The target is a DUF4864 domain-containing protein from Alphaproteobacteria.

Target sequence: MKYILLITISLFFLKNDKALSNVLPNDIFSSVEVIELQMNSLQTNSKVNNAGIYQCWLFAHPENKKYTGPFSNFKRMIADTSYKVLLNSLKFKTNLISKNKKIAKYSVDIDAYDNKRYNLTWVLEKATLDQNCKNCWMTTSVTQPQFIGLLN

Starting minibinder: SNEEIDFLTRISRKILAHQLKDKAQVDRLVAEIRSAMERGESVLVKGEGKNAKGQPFEIAIAVIKVD

Here is the predicted structure of the unmutated complex.
């Protein structure tokens, strides 16, 4: 069973309810939790609206967005390349490679829908210049998926 | 899966605790979210708090089942 998490915050005296929105970058999230948020959103992605890819995009580091943006381009990169194995994956596991105050690197193994297992390296950096979220972990790069075996 | 339920419960708690300074309310809302997921159901929870200016606000979290 898979779920999508949406939130809204509104002042009580405002009459209009804000629409439910995505989870936004916040310094309460650890570097591994950013990966988990991105992977859970990709696992629950719908081809109809690609809301999962959009949730993933929200945690892309501003430096990454300079080259992968706009969102339409990011969507094609995920859906139309080897990265498509991230979509609707069955399971994932993260393993820390290295972490300091500014940069974190993880090995991520996925069990893809095609019954194959892949490995990627996820690199995250704190976004110190982002006006929307100072000191938030955001994803700067994810390596191409590397085939590492068949599932059972 | 239990892993997804544990993750979404943890994330929901972090968001609610960050916005709401009332531990009892946070615990109650998180339990409601977890219980709904364990039943395979969608859920919408609402919490209330006051910001630094004393203005009341509402936070809502929806956890929506995907087919």
């Amino acid at each position: 069973m898979k779920y999508i998490l949406l939130i809204t915050i509104s002042l009580f005296f405002l009459k209009n309810d804000k629409a439910l929105s995505n989870v936004l970058p916040n310094d309460i999230f650890s570097s591994v939790e950013v990966i988990e948020l991105q992977m859970n959103s990709l696992q629950t992605n719908s081809k109809v609206n690609n809301a999962g890819i959009y949730q993933c995009w929200l945690f892309a580091h501003p430096e990454n967005k300079k080259y992968t943006g706009p969102f339409s381009n990011f969507k094609r990169m995920i859906a139309d390349t080897s990265y498509k194995v991230l979509l609707n994956s069955l399971k994932f596991k993260t393993n820390l490679i290295s972490k300091n105050k500014k940069i974190a690197k993880y090995s991520v193994d996925i069990d893809a829908y095609d019954n194959k297992r892949y490995n990627l390296t996820w690199v995250l950096e704190k976004a110190t210049l982002d006006q929307n979220c100072k000191n938030c972990w955001m994803t700067t790069s994810v390596t191409q998926p590397q085939f590492i075996g068949l599932l059972n | 899966s239990n892993e997804e339920i544990d993750f979404l419960t943890r994330i929901s708690r972090k968001i609610l605790a960050h916005q709401l300074k009332d531990k009892a309310q946070v615990d109650r809302l998180v339990a409601e979210i977890r219980s709904a997921m364990e039943r395979g159901e969608s859920v919408l929870v609402k919490g209330e708090g006051k910001n630094a200016k004393g203005q009341p606000f509402e936070i809502a979290i929806a956890v929506i089942k995907v087919d």

All structures and changes in binding described here are predictions, not measurements.

## Variant 1: positions 4 and 8

Q: Is Glu4Gln/Leu8Tyr, in the binder's first helix, predicted to reduce binding?

A: No, to increase it, and this variant becomes the current lead. Tyr8 keeps leucine's contacts with target Tyr3 and Leu5 and adds a hydrogen bond to the Tyr3 backbone. Gln4 gives up glutamate's bond to that backbone and only grazes the target. Tyrosine's ability to both pack and hydrogen bond may help, though neither substitution is tested alone.

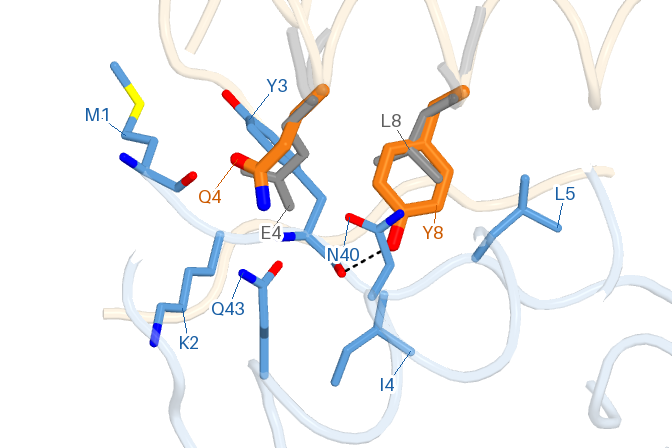
Glu4Gln/Leu8Tyr near target Tyr3 and Leu5, with old side chains gray, new ones orange and target residues blue. Each close-up shows one of several predicted models, with close polar atoms joined by dashes; the description keeps to bonds found in a majority of the models.

## Variant 2: positions 7 and 10

Q: Is predicted binding better after Phe7Leu/Arg10Ala, or not?

A: Not. It's far worse. In the lead's first helix, Phe7 lies against target Glu36, Leu37 and Asn40, while Arg10 forms salt bridges with Glu33 and Glu36. The smaller leucine misses Leu37, and alanine cannot pair with either acid. Either loss could be responsible.

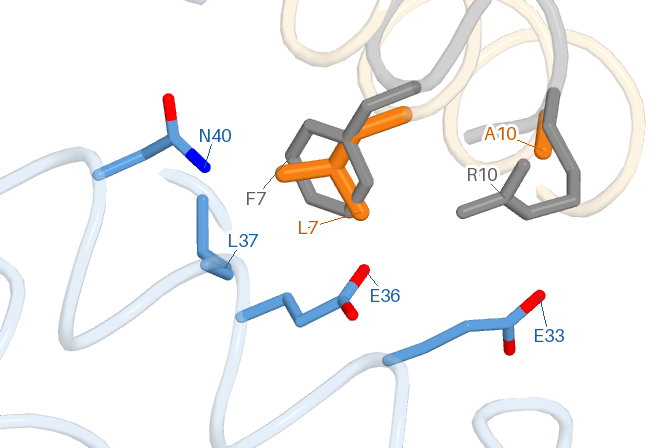
Phe7Leu/Arg10Ala beside target Glu33, Glu36, Leu37 and Asn40.

## Variant 3: positions 7 and 65

Q: Could you check whether Phe7His/Lys65Arg gives the target a stronger predicted partner than the current lead?

A: No, a much weaker one. His7 touches the same target residues as phenylalanine, and Arg65, on the binder's second strand, still meets target Met1 and Tyr3. The contacts don't explain the drop, although histidine's smaller, more polar ring may suit target Leu37 less well.

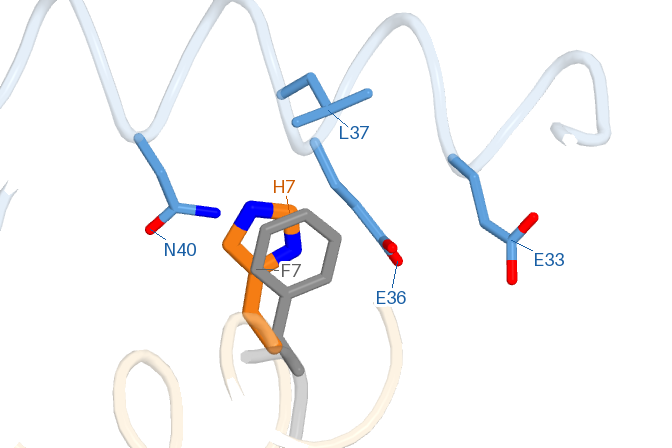
Phe7His beside target Glu36, Leu37 and Asn40.

## Variant 4: positions 7 and 58

Q: Does Phe7Tyr/Glu58Thr reduce modelled binding?

A: Yes, it does. Tyr7 preserves phenylalanine's contacts. On the second strand, Thr58 keeps the backbone hydrogen bond with target Ser10 but, being shorter, no longer reaches Phe12. Binder Glu48 also loses Phe12, and binder Met37 loses its backbone bond to target Tyr3, so the extra hydroxyl at 7 is only one suspect.

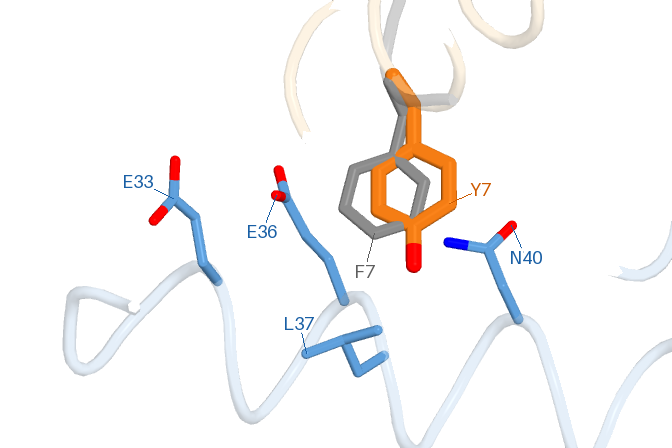
Phe7Tyr beside target Glu36, Leu37 and Asn40.

## Variant 5: positions 8, 57 and 64

Q: Is binding expected to be better after Tyr8Gln/Phe57Glu/Ile64Phe, or not?

A: Not. It's worse, and the binder adopts a different pose. Gln8 loses tyrosine's hold on target Tyr3 and Leu5. On the second strand, Glu57 leaves target Ile9 and Leu11, while Phe64 lands on Ile9 instead of pairing with the Ile4 backbone. Replacing two aromatic rings with polar groups plausibly loosens the grip on this hydrophobic strand.

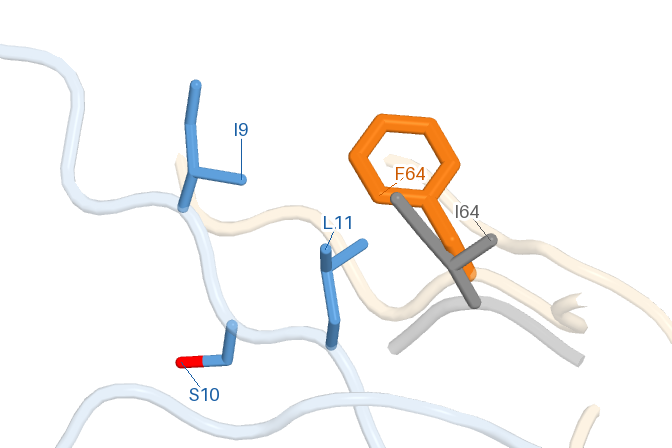
Ile64Phe near target Ile9, Ser10 and Leu11, with the old binder laid onto the new pose.

## Variant 6: positions 59 and 60

Q: Would Ile59Lys/Ala60Pro give the target a stronger partner in the model?

A: No, a weaker one, again in another pose. In the lead's second strand, Ile59 rests against target Ile7 and Ile9, and Ala60 pairs with the Thr8 backbone. Lys59 ends up at target Leu24 and Pro25, and Pro60 makes no lasting contact. Proline lacks a backbone NH and lysine puts charge on a greasy face, so either could upset the strand pairing.

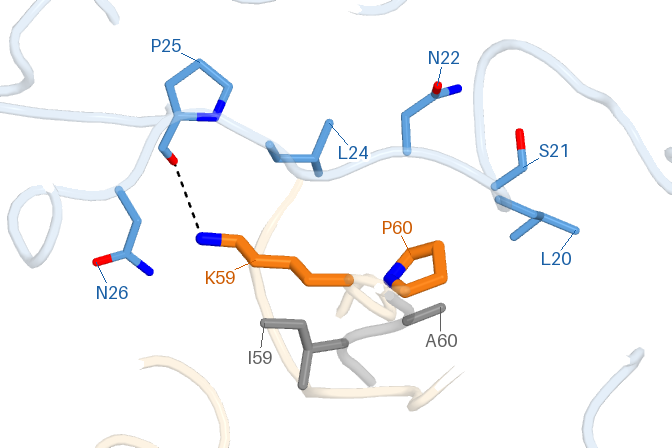
Ile59Lys/Ala60Pro near target Leu24 and Pro25, with the old binder laid onto the new pose.

## Variant 7: positions 58, 59 and 67

Q: Is Glu58Lys/Ile59Val/Asp67Glu predicted to weaken binding?

A: No, to strengthen it, and all three carry forward in the new lead. Lys58 retains the backbone bond with target Ser10 and, with its long side chain, the contact with Phe12. Val59 keeps target Ile9 but lets go of Ile7, and the terminal residue 67 stays clear of the target. Elsewhere, binder Gln4 gains a hydrogen bond to target Asn40, and binder Val66 gains contact with Tyr3. No single substitution can be credited.

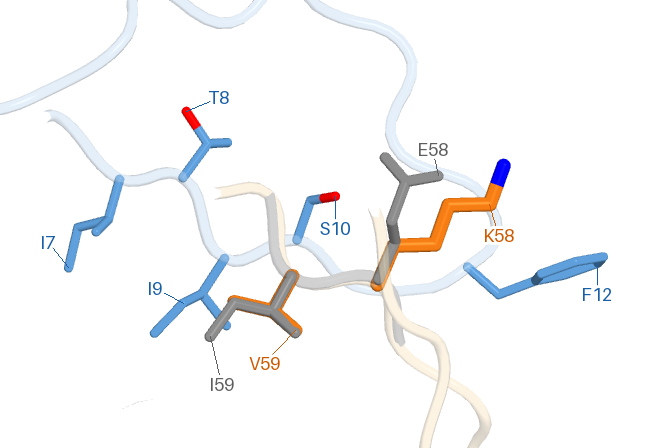
Glu58Lys/Ile59Val beside target Ile7, Ile9, Ser10 and Phe12.

## Variant 8: positions 4, 58 and 67

Q: Is computed binding better after Gln4Glu/Lys58Glu/Glu67Asp, or not?

A: Not. Restoring these starting residues makes it worse. Glu4 touches target Tyr3 but drops the hydrogen bond to Asn40. Glu58 keeps its backbone pairing but loses target Phe12, and residue 67 remains uninvolved. The binder also becomes more negative, which might be unwelcome near the target's glutamates.

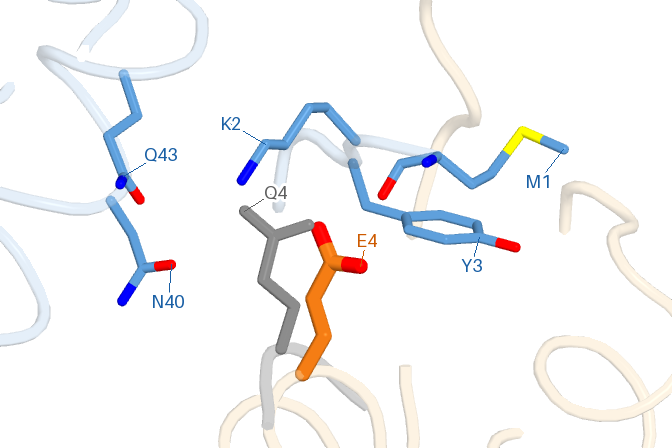
Gln4Glu near target Lys2, Tyr3 and Asn40.

## Variant 9: positions 59 and 66

Q: Does Val59Ile/Val66Ala offer the target a stronger predicted partner?

A: No, a roughly equivalent one, so the lead stays. Ile59 regains target Ile7. In the binder's tail, Ala66 trades target Tyr3 and Ile4 for Thr44 while keeping its backbone bond with Lys2. The effects may cancel, or both may be small.

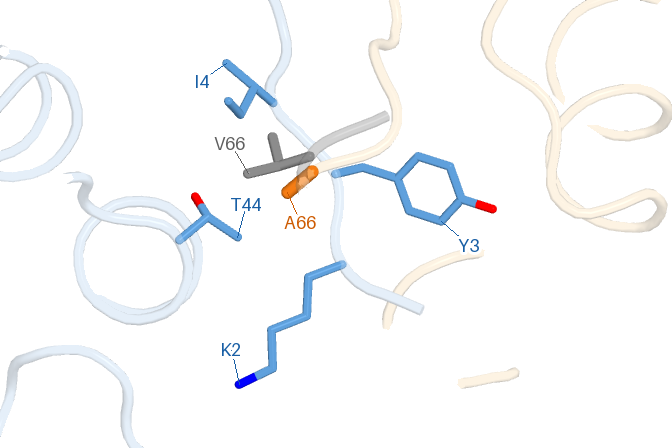
Val66Ala beside target Lys2, Tyr3, Ile4 and Thr44.

## Variant 10: positions 60 and 67

Q: Does Ala60Lys/Glu67Gln reduce predicted binding?

A: No, binding holds about level, and the lead is unchanged. Lys60 preserves the strand's backbone bond with target Thr8 and adds a salt bridge to Asp17, while Gln67 still has no stable partner. Salt bridges often bring little net gain, since charged groups must give up water to form them.

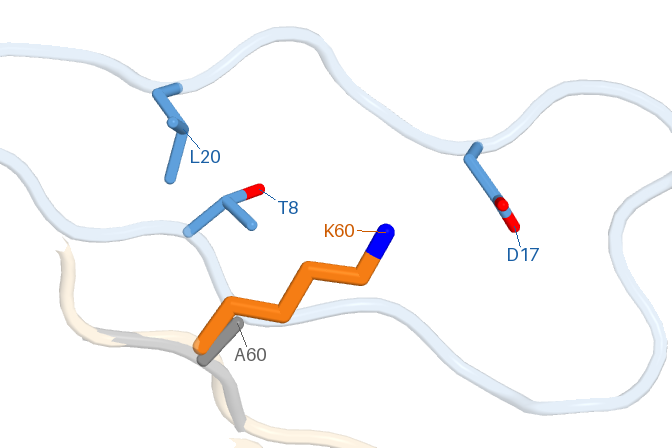
Ala60Lys near target Thr8, Asp17 and Leu20.

## Variant 11: position 65

Q: Is modelled binding better after Lys65Val, or not?

A: Not. It's far worse. Lys65, at the end of the second strand, lies against target Tyr3, which the short, branched valine only brushes. The pose shifts, and binder Tyr8 loses Tyr3 too. Lysine's reach, its charge or both may help seat this end of the interface.

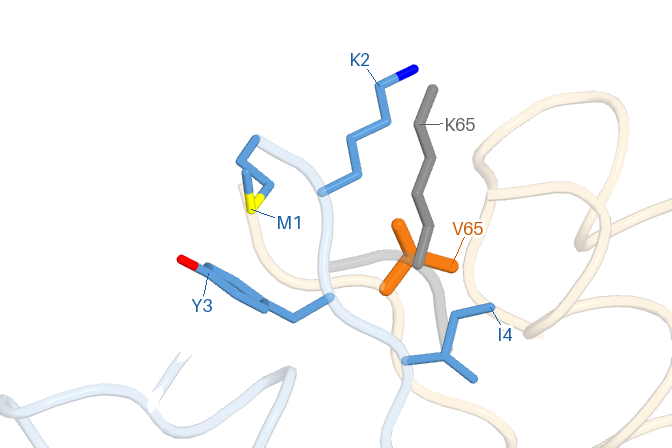
Lys65Val beside target Met1, Lys2, Tyr3 and Ile4.

## Variant 12: positions 15, 40 and 57

Q: Could Ile15Phe/Gly40Tyr/Phe57Leu make a stronger partner, going by the prediction?

A: No, a comparable one, and it isn't kept. In the first helix, Phe15 swaps target Phe29 for Ile7, Ile9 and Ile28. Tyr40 reaches from a binder loop to target Met1 and Tyr3, which glycine hardly approached. Leu57 keeps target Leu11, but binder Val59 loses Ile9. The wider set of contacts brings no clear benefit.

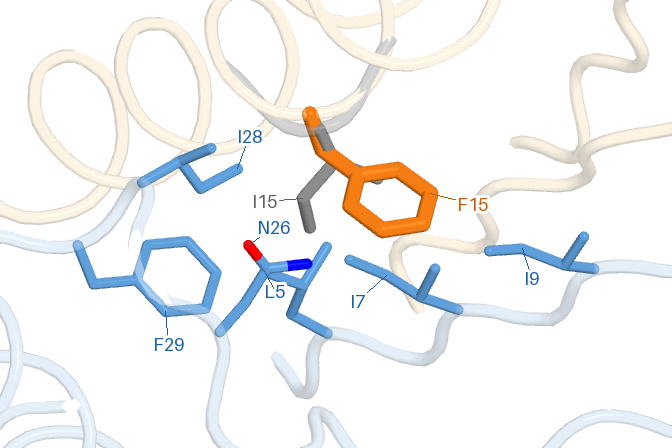
Ile15Phe among target Ile7, Ile9, Ile28 and Phe29.

## Variant 13: position 65

Q: Is Lys65Met expected to reduce binding?

A: Yes, sharply. The binder takes a different pose, and Met65 has no consistent contact with the target, where lysine met Tyr3. Methionine is long and flexible but uncharged, which suggests length alone is not enough. Charge may not suffice either, since the Arg65 variant also fares badly, though alongside another substitution.

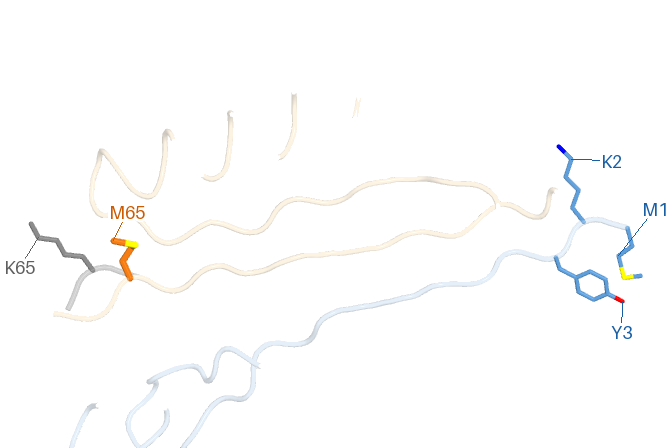
Lys65Met near target Met1, Lys2 and Tyr3.

## Variant 14: position 7

Q: Is predicted binding better after Phe7Lys, or not?

A: Not. It's far worse, and the model cannot place the binder with any confidence. Lysine might seem a match for target Glu36, but it removes the flat hydrophobic ring that covers Glu36, Leu37 and Asn40. This lone substitution supports the idea that the site favors phenylalanine's shape and nonpolar surface.

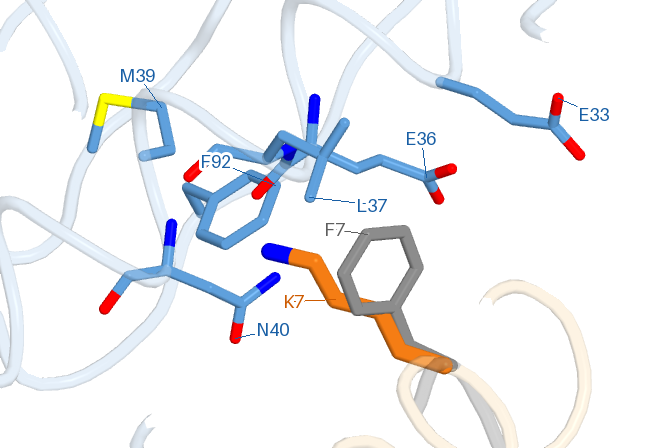
Phe7Lys near target Glu36, Leu37 and Asn40, with the variant laid onto the earlier design's pose.

## Variant 15: position 12

Q: Does Ser12Ile give the target a stronger partner in the computation?

A: No, a much weaker one. Ser12, in the first helix, only skims target Leu5, and isoleucine makes no stable contact. The pose shifts, separating binder Tyr8 from target Tyr3 and breaking the backbone bond between binder Pro56 and target Phe12. There may be too little room for a larger side chain.

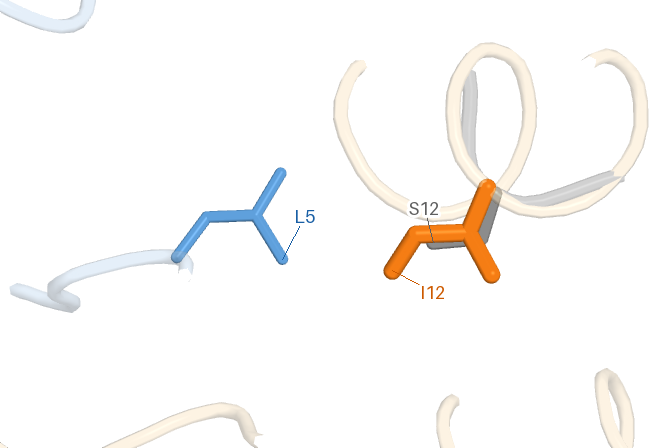
Ser12Ile near target Leu5.

## Variant 16: position 12

Q: Does Ser12Asp reduce computed binding?

A: Yes, greatly. Asp12 loses even serine's light touch on target Leu5, and the binder moves to another pose. With both a hydrophobic and an acidic replacement faring badly, serine's small size is a plausible explanation, though its sparse contacts cannot confirm that.

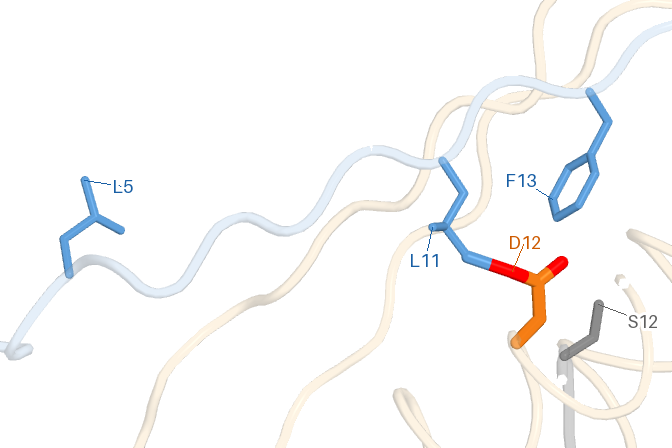
Ser12Asp near target Leu5, Leu11 and Phe13.

## Variant 17: position 11

Q: Is predicted binding better after Ile11Leu, or not?

A: Better, yes, and this becomes the lead. In the first helix, Ile11 touches target Leu5, Phe29 and Glu33, whereas Leu11 keeps only Phe29. Binder Arg10 also loses its salt bridge to target Glu33. The contacts don't account for the gain, but leucine generally suits a helix better than isoleucine and may fit more comfortably.

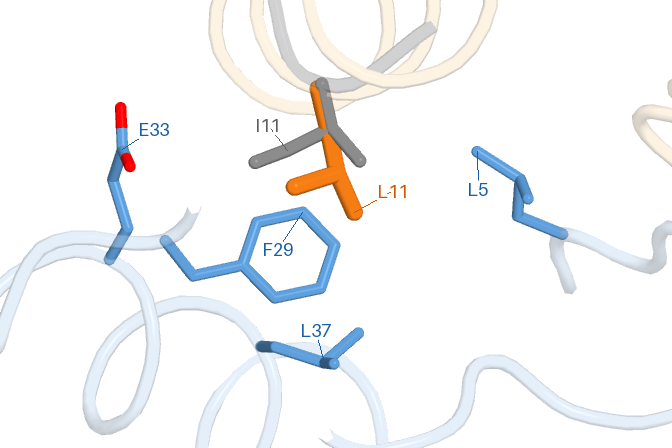
Ile11Leu among target Leu5, Phe29, Glu33 and Leu37.

## What the predictions favor

The best design overall carries Glu4Gln/Leu8Tyr/Ile11Leu/Glu58Lys/Ile59Val/Asp67Glu. It is predicted to bind far better than the starting design, with a confidently modelled interface.

Final sequence: SNEQIDFYTRLSRKILAHQLKDKAQVDRLVAEIRSAMERGESVLVKGEGKNAKGQPFKVAIAVIKVE

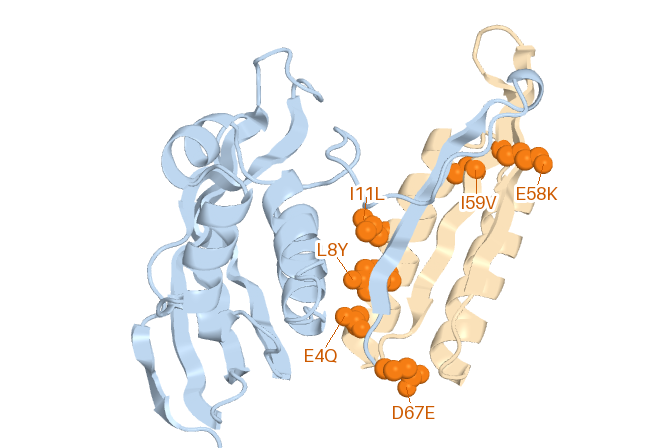
The final complex, with the target pale blue, the binder pale orange and side chains that differ from the start as orange spheres.

The predictions favor a binder strand that pairs with the target's N-terminal stretch, through backbone bonds from binder positions 56, 58, 60, 62, 64 and 66. Between them, hydrophobic side chains at 57, 59, 61 and 63 cover target Leu11, Ile9, Ile7, Leu5 and Tyr3. Lysine is preferred at binder position 65, and lysine at 58 belongs to a favorable combination.

On the binder's first helix, the models favor Phe7 against the target's helix, leucine at 11 against target Phe29, and a small serine at 12. Gln4 and Tyr8 work as a pair around target Tyr3, while binder Arg10 and Lys14 supply positive charge to target Glu36 and Glu33.

The predictions argue against replacing binder Phe7, enlarging Ser12 or putting valine or methionine at 65. Less certainly, they discourage proline in the pairing strand and charged residues at 57 or 59. Extra contacts alone are no assurance of better predicted binding.